# Side-chain swaps in a minibinder against cytidine deaminase

The target is cytidine deaminase from Bacteria candidate phyla.

Target sequence: MVTDLELKYLIEKAKLARENAFVPRSSHKVGACILTEDGEYFEGCNVESIISGLGTCAERAAIDHAVIHGKYNFKALVSFDAKINFPCGACLQYLLEFYQVSEKEITIISADMEGNIKTNSLFELQPHGYLTENNLDSLKSYKDKM

Starting binder sequence: DIIRIRILRREIKALEKIHQVLEDQLNKALDDPDFDWSEAQIDREARKYSRNYSKLERNQEELERLLKAL

Structure prediction before any mutation:
């Protein structure tokens, strides 16, 4: 369960990370921060490219940041934007795969510059997402790695 | 496991005391603009808070599981 203090800190880290966004095409900055089940934090921001398909969303960057440090069990993700916005379907689908690792639901939090906060479960936002039965044992082997 | 239950109860009490101290300090640092912690100190204390809370939750879950097995 995410505490109110963890939520405040997640939002602050996502807000700070947003300021480093690389957005020469859109000027639309997004920040994110993910909290692991063992209490570590990993931020990300969106990175645009002039070449379509090379860009990375803030949420994906935060998840990959955690994975680089060997973390595979996630508790919560915050997205921070100018106005309330939710992770895209691709990022939500990516998180569903990590849900299949941990077997614990992930809390999705959207926060904005006006102080608005919306909290959802991963399944509330992606109720019909793809859950693989292929390689499931391999996915679950990462649960004990952290 | 009656011995394991006793150990967990002691550890939970200790973790709860630490949790309260970390919660009180971090609340002040996040809510009071005059609180004298650097960004690095806030980051360090937030990780301590979350790691301690994670240990507390795991111990509470294990204790609950052991008590249900009785």
């Amino acid at each position: 369960m995410v505490t109110d203090l963890e939520l405040k800190y997640l939002i602050e880290k996502a807000k700070l990370a947003r300021e480093n966004a690389f957005v020469p095409r859109s000027s639309h900055k997004v920040g994110a921060c993910i909290l692991t089940e063992d209490g570590e934090y990993f931020e990300g921001c969106n990175v645009e490219s002039i070449i379509s398909g090379l860009g990375t969303c803030a949420e994906r960057a935060a998840i990959d940041h955690a994975v680089i440090h060997g973390k595979y069990n996630f508790k919560a993700l915050v997205s921070f934007d100018a106005k309330i916005n939710f992770p895209c379907g691709a990022c939500l689908q990516y998180l569903l795969e990590f849900y299949q690792v941990s077997e614990k639901e992930i809390t999705i939090i959207s926060a904005d510059m006006e102080g608005n906060i919306k909290t959802n479960s991963l399944f509330e936002l992606q109720p019909h997402g793809y859950l693989t039965e292929n390689n499931l044992d391999s996915l679950k082997s990462y649960k004990d790695k952290m | 496991d009656i011995i394991r239950i006793r150990i967990l109860r002691r550890e939970i009490k200790a973790l709860e005391k630490i949790h309260q101290v970390l919660e009180d300090q971090l609340n002040k640092a996040l809510d009071d603009p005059d609180f004298d912690w650097s960004e690095a100190q806030i980051d360090r204390e937030a990780r301590k808070y979350s790691r301690n809370y994670s240990k507390l939750e795991r111990n509470q879950e294990e204790l609950e599981r052991l008590l249900k097995a009785l």

All structures and binding effects here are computed, and only experiments could confirm them.

## S50T

Swapping S50T in the binder's second helix leaves predicted binding about the same. Serine hydrogen-bonds to target E6 and Y41, whereas threonine keeps only the E6 bond. Elsewhere, binder R51 loses its salt bridge to target E40 and binder E39 gains one to target K13, among other shifts that may cancel out. The starting design remains the parent.

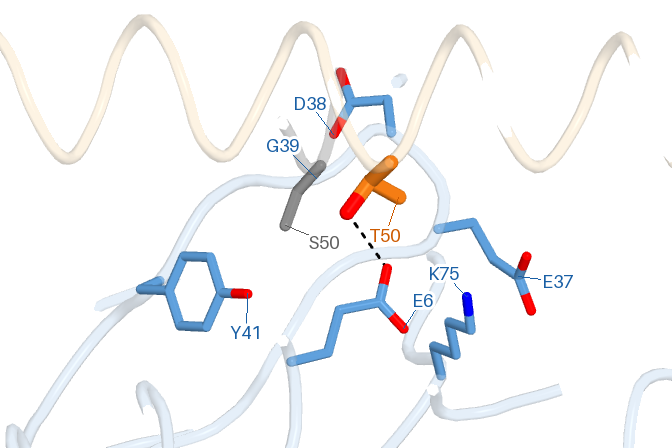
S50T near target E6, G39 and Y41, with the old side chain in gray, the new one in orange and target residues in blue. These views use one predicted model apiece and draw its polar contacts as dashes; some don't hold up in repeat predictions, and the text doesn't count them.

## N27T

The N27T mutant is expected to be a stronger binder. In the first helix, asparagine rests against target L5, while threonine only grazes it. A less polar side chain may suit the edge of a leucine, but the contacts do not explain the gain. This mutant becomes the parent.

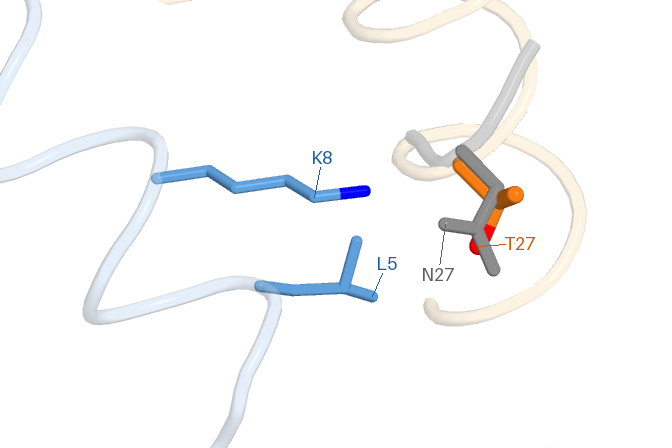
N27T beside target L5 and K8.

## Y53E

With Y53E, the modelled interface deteriorates. Both side chains lie against target T3 from the second helix, so the contact survives in a different form. Glutamate probably covers this surface less well than an aromatic ring, and it brings a charge that is costly to shield from water. The parent keeps Y53.

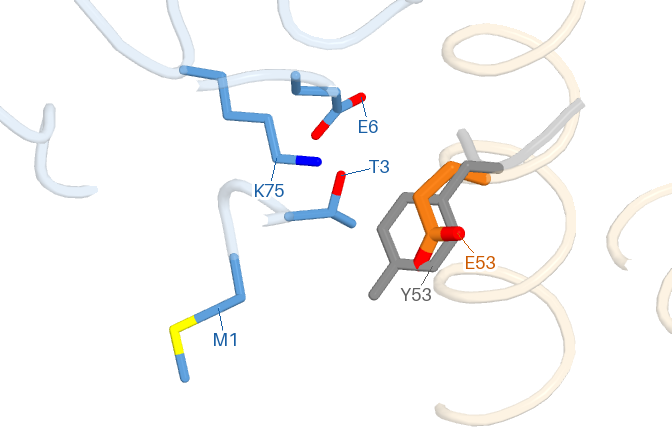
Y53E with target M1, T3, E6 and K75.

## S50L

S50L is strongly disfavored by the calculation. Leucine reaches target L35 but cannot make serine's hydrogen bonds to target E6 and Y41. Binder D43 and R47 now bond to that tyrosine, while binder I42 loses target Y9 and binder Y49 loses its packing against target T3. Since threonine is tolerated, the site appears to need a small side chain with a hydroxyl. The swap is dropped.

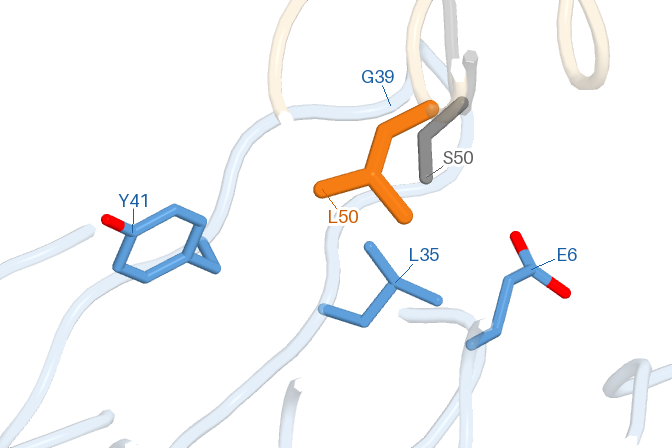
S50L among target E6, L35, G39 and Y41.

## Y49N, R51H and E57Y

Predicted binding is much weaker for Y49N, R51H and E57Y together. In the parent, Y49 hydrogen-bonds to target T3 and covers target L5 and E6, R51 pairs with target E40, and E57 holds target K75 and the M1 backbone. The mutant cannot be placed reliably on the target, so its contacts are unknown. Removing a large ring and two charges at once plausibly explains the loss, and the parent stands.

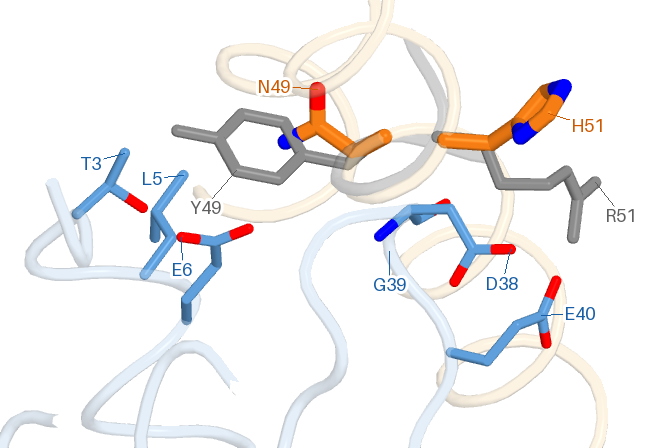
Y49N and R51H laid onto the parent's pose, near target T3, L5, E6 and E40.

## I42N, R51Y and E57P

The mutant carrying I42N, R51Y and E57P is expected to be a far weaker binder. The swaps remove a hydrophobic partner of target Y9 and the charges that pair with target E40 and K75. Proline also lacks the backbone NH that a helix uses for hydrogen bonding. No trustworthy binding arrangement emerges, the effects cannot be separated, and none of the swaps is kept.

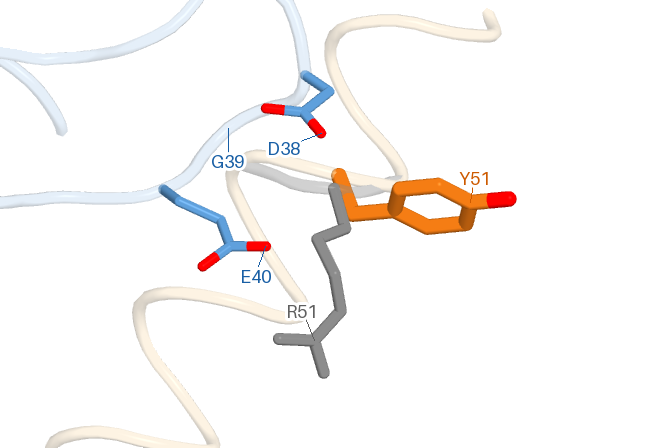
R51Y near target D38, G39 and E40.

## D36P, A46M and S54A

The modelled interface improves with D36P, A46M and S54A. In the second helix, A46 touches only target Y9, whereas the long, flexible methionine also reaches target L5 and E6, although binder I42 loses its contact with that tyrosine. A54 stays against target D38 but gives up serine's hydrogen bond to the target E37 backbone.

Position 36, in the loop between the helices, has no lasting target contact before or after. Proline may stiffen that loop and alanine may stabilize the helix, but no single swap can be credited. All three enter the new parent.

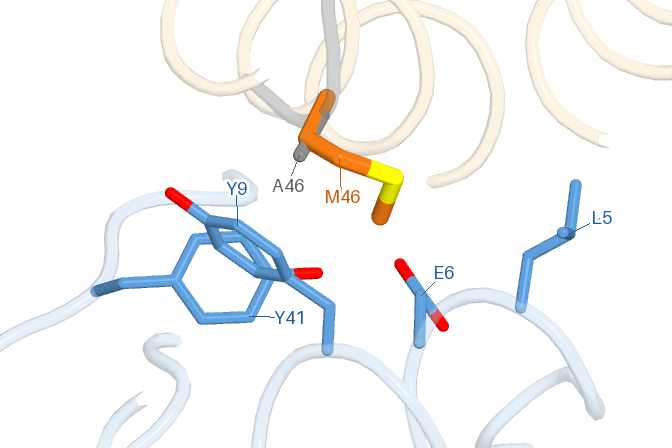
A46M with target L5, E6, Y9 and Y41.

## D43W, M46I and S50I

Combining D43W, M46I and S50I makes predicted binding much weaker. The parent's D43 hydrogen-bonds to target Y9 and forms a salt bridge with target K13, and tryptophan cannot supply its charge. Isoleucine is shorter than methionine at 46 and lacks the hydroxyl at 50, as leucine did. These are likely causes only, because the mutant's position on the target is uncertain. It is set aside.

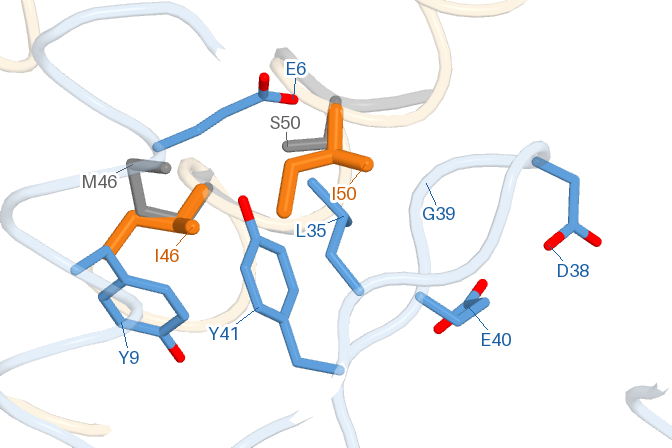
S50I and M46I laid onto the parent's pose, near target E6, Y9, L35 and Y41.

## E23K, Y49T and E57L

The calculation heavily disfavors E23K, Y49T and E57L together. In the first helix, K23 leans on target L5 just as glutamate does. T49, however, loses the tyrosine's hold on target T3, L5 and E6, and L57 merely brushes target M1 and K75, with no hydrogen bond or salt bridge. Binder S50 also loses its bond to target E6. The changes at 49 and 57 look the likelier causes, though neither is isolated. The parent is retained.

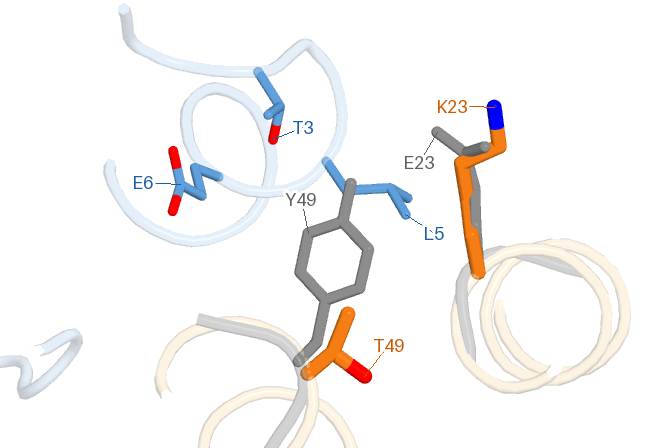
Y49T and E23K with target T3, L5 and E6.

## D43Y, M46R and S50T

With D43Y, M46R and S50T, the modelled interface deteriorates sharply. Y43 abandons target Y9 and K13 and hydrogen-bonds to target E40 instead. R46 lies against target Y9 and Y41 but no longer reaches target L5 or E6, while T50 keeps the bond to target E6. Binder E23, R51 and A54 also lose contacts, suggesting a shifted binder. S50T alone was neutral in an earlier parent, which points toward the other two swaps. None is carried forward.

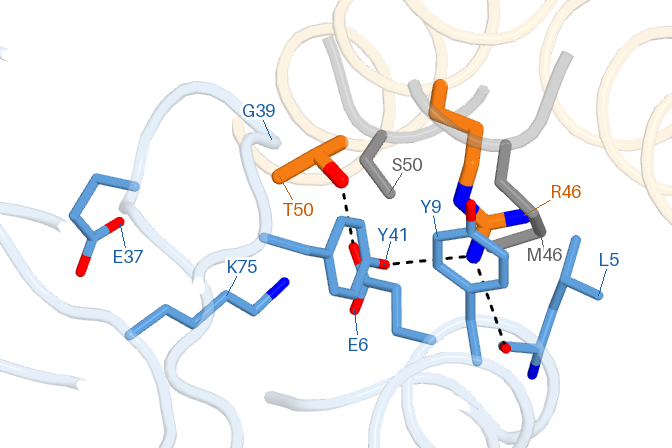
S50T and M46R with target L5, E6, Y9 and Y41.

## I3M

I3M leaves predicted binding essentially unchanged. Neither hydrophobic side chain engages the target from this position early in the first helix, and the parent keeps isoleucine.

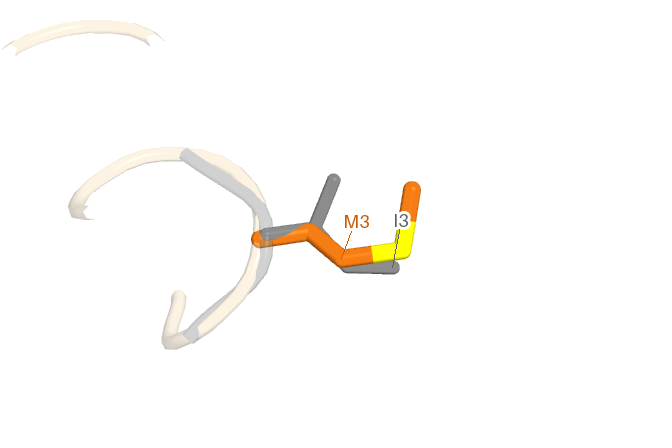
I3M, with no target residue close enough to draw.

## D1G, E16R and M46A

The mutant with D1G, E16R and M46A is expected to bind about as well as the parent. Positions 1 and 16 have no persistent target contacts in either form. Alanine at 46 gives up target L5 and E6 but keeps Y9, while binder I42 regains target Y9 and binder L30 engages target K8. These contacts may compensate, which cautions against attributing the earlier gain to methionine alone. The parent is unchanged.

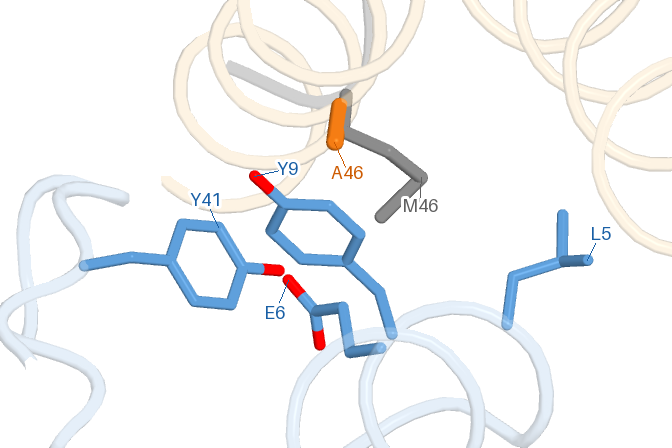
M46A with target L5, E6, Y9 and Y41.

## Y53F

Y53F is neither favored nor disfavored by the calculation. Phenylalanine preserves the contact with target T3 and adds one with target M1. Set beside the glutamate result, this suggests that the ring matters and its hydroxyl is dispensable. Tyrosine stays in the parent.

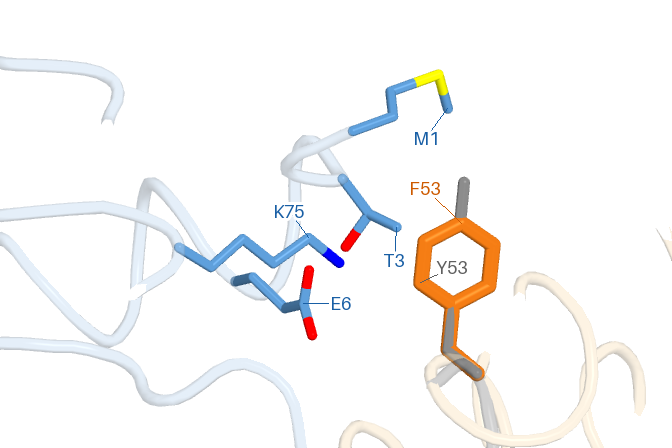
Y53F with target M1, T3, E6 and K75.

## M46L, Y53L and R58Q

Predicted binding is weaker with M46L, Y53L and R58Q. L46 retains target L5 and Y9 but loses E6, and L53 only skims target T3. Position 58 is marginal either way, with glutamine grazing target E37 where arginine grazes both E37 and D38. Binder E57 also loses its bond to the target M1 backbone. The result fits a preference for a ring at 53 without proving it, and the swaps are dropped.

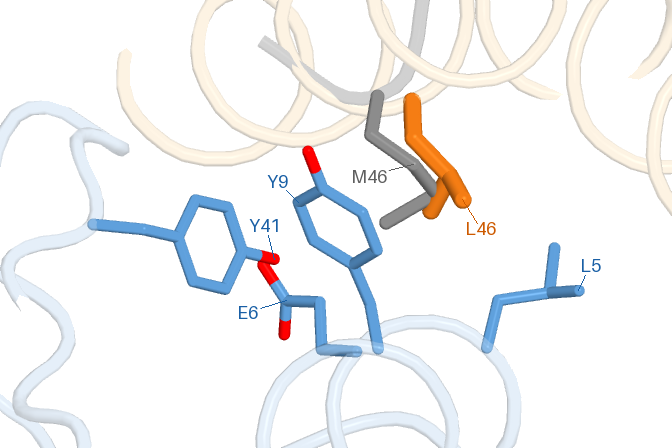
M46L with target L5, E6, Y9 and Y41.

## K17V

The modelled interface holds steady with K17V. The swap removes a charge from the first helix at a site where neither residue has a regular target partner. It is not adopted.

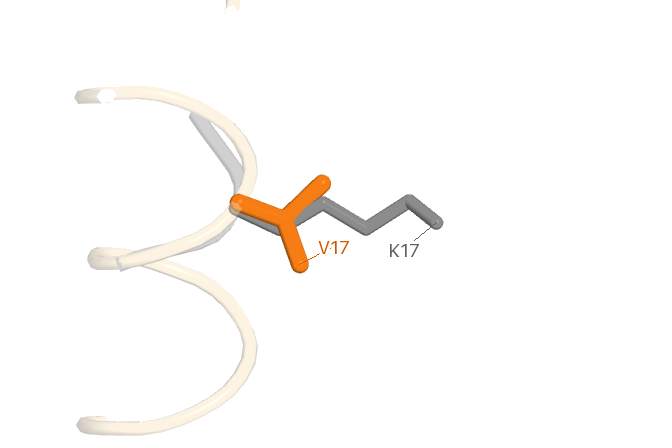
K17V, with no target residue within drawing range.

## I2M

I2M makes no clear difference to predicted binding. Both side chains, at the start of the first helix, stay off the interface. Binder L30 picks up a contact with target K8, with no evident benefit, and the parent keeps I2.

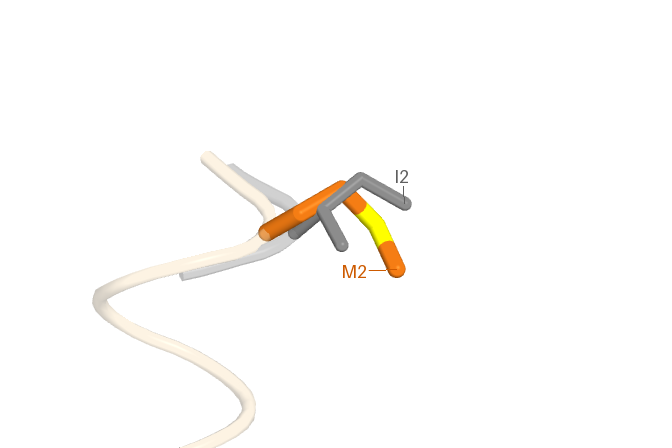
I2M, with no target residue near enough to show.

## A14K

The A14K mutant is expected to bind much like the parent. Lysine adds length and charge to the first helix but, like alanine, finds no stable partner on the target. A14 is retained.

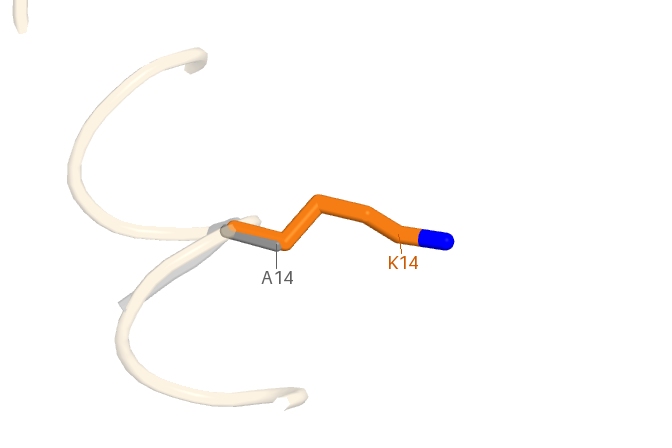
A14K, with no target residue in range.

## R47S

For R47S, predicted binding is about level with the parent. Arginine in the second helix lightly touches target G39, E40 and Y41, and serine only G39. Binder R51 loses its salt bridge to target E40, as it does with S50T alone, so that pair appears dispensable. The swap is not kept.

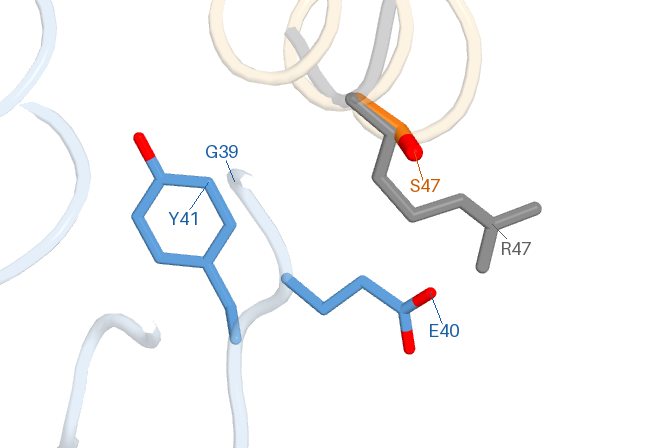
R47S near target G39, E40 and Y41.

## What the predictions favor

The best design carries N27T, D36P, A46M and S54A. It is expected to be a stronger binder than the starting design, and its interface is modelled with confidence.

Final binder sequence: DIIRIRILRREIKALEKIHQVLEDQLTKALDDPDFPWSEAQIDREMRKYSRNYAKLERNQEELERLLKAL

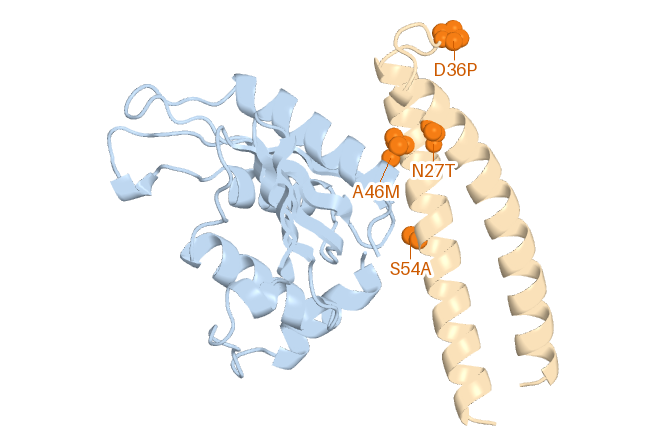
The final complex, with the target in pale blue, the binder in pale orange and side chains that differ from the start as orange spheres.

The binder's second helix carries most of the interface. The predictions favor a small hydroxyl-bearing residue at 50 to bond with target E6, and an aromatic ring, tyrosine or phenylalanine, at 53 over target T3. Position 46 accepts methionine or alanine against target Y9. In the first helix, threonine is preferred to asparagine at 27, near target L5, while the swaps tried at positions 1 to 17 change little.

The calculations also support keeping binder Y49 across target T3, L5 and E6, binder D43 against target Y9 and K13, and binder E57 against target M1 and K75, although these positions are changed only alongside others. Binder R51 and E61 add salt bridges to target E40 and K104, the first apparently optional and the second untested.

The changes to avoid are a bulky hydrophobic residue at 50, glutamate at 53, and combinations that strip the ring from 49 or the acidic groups from 43 or 57.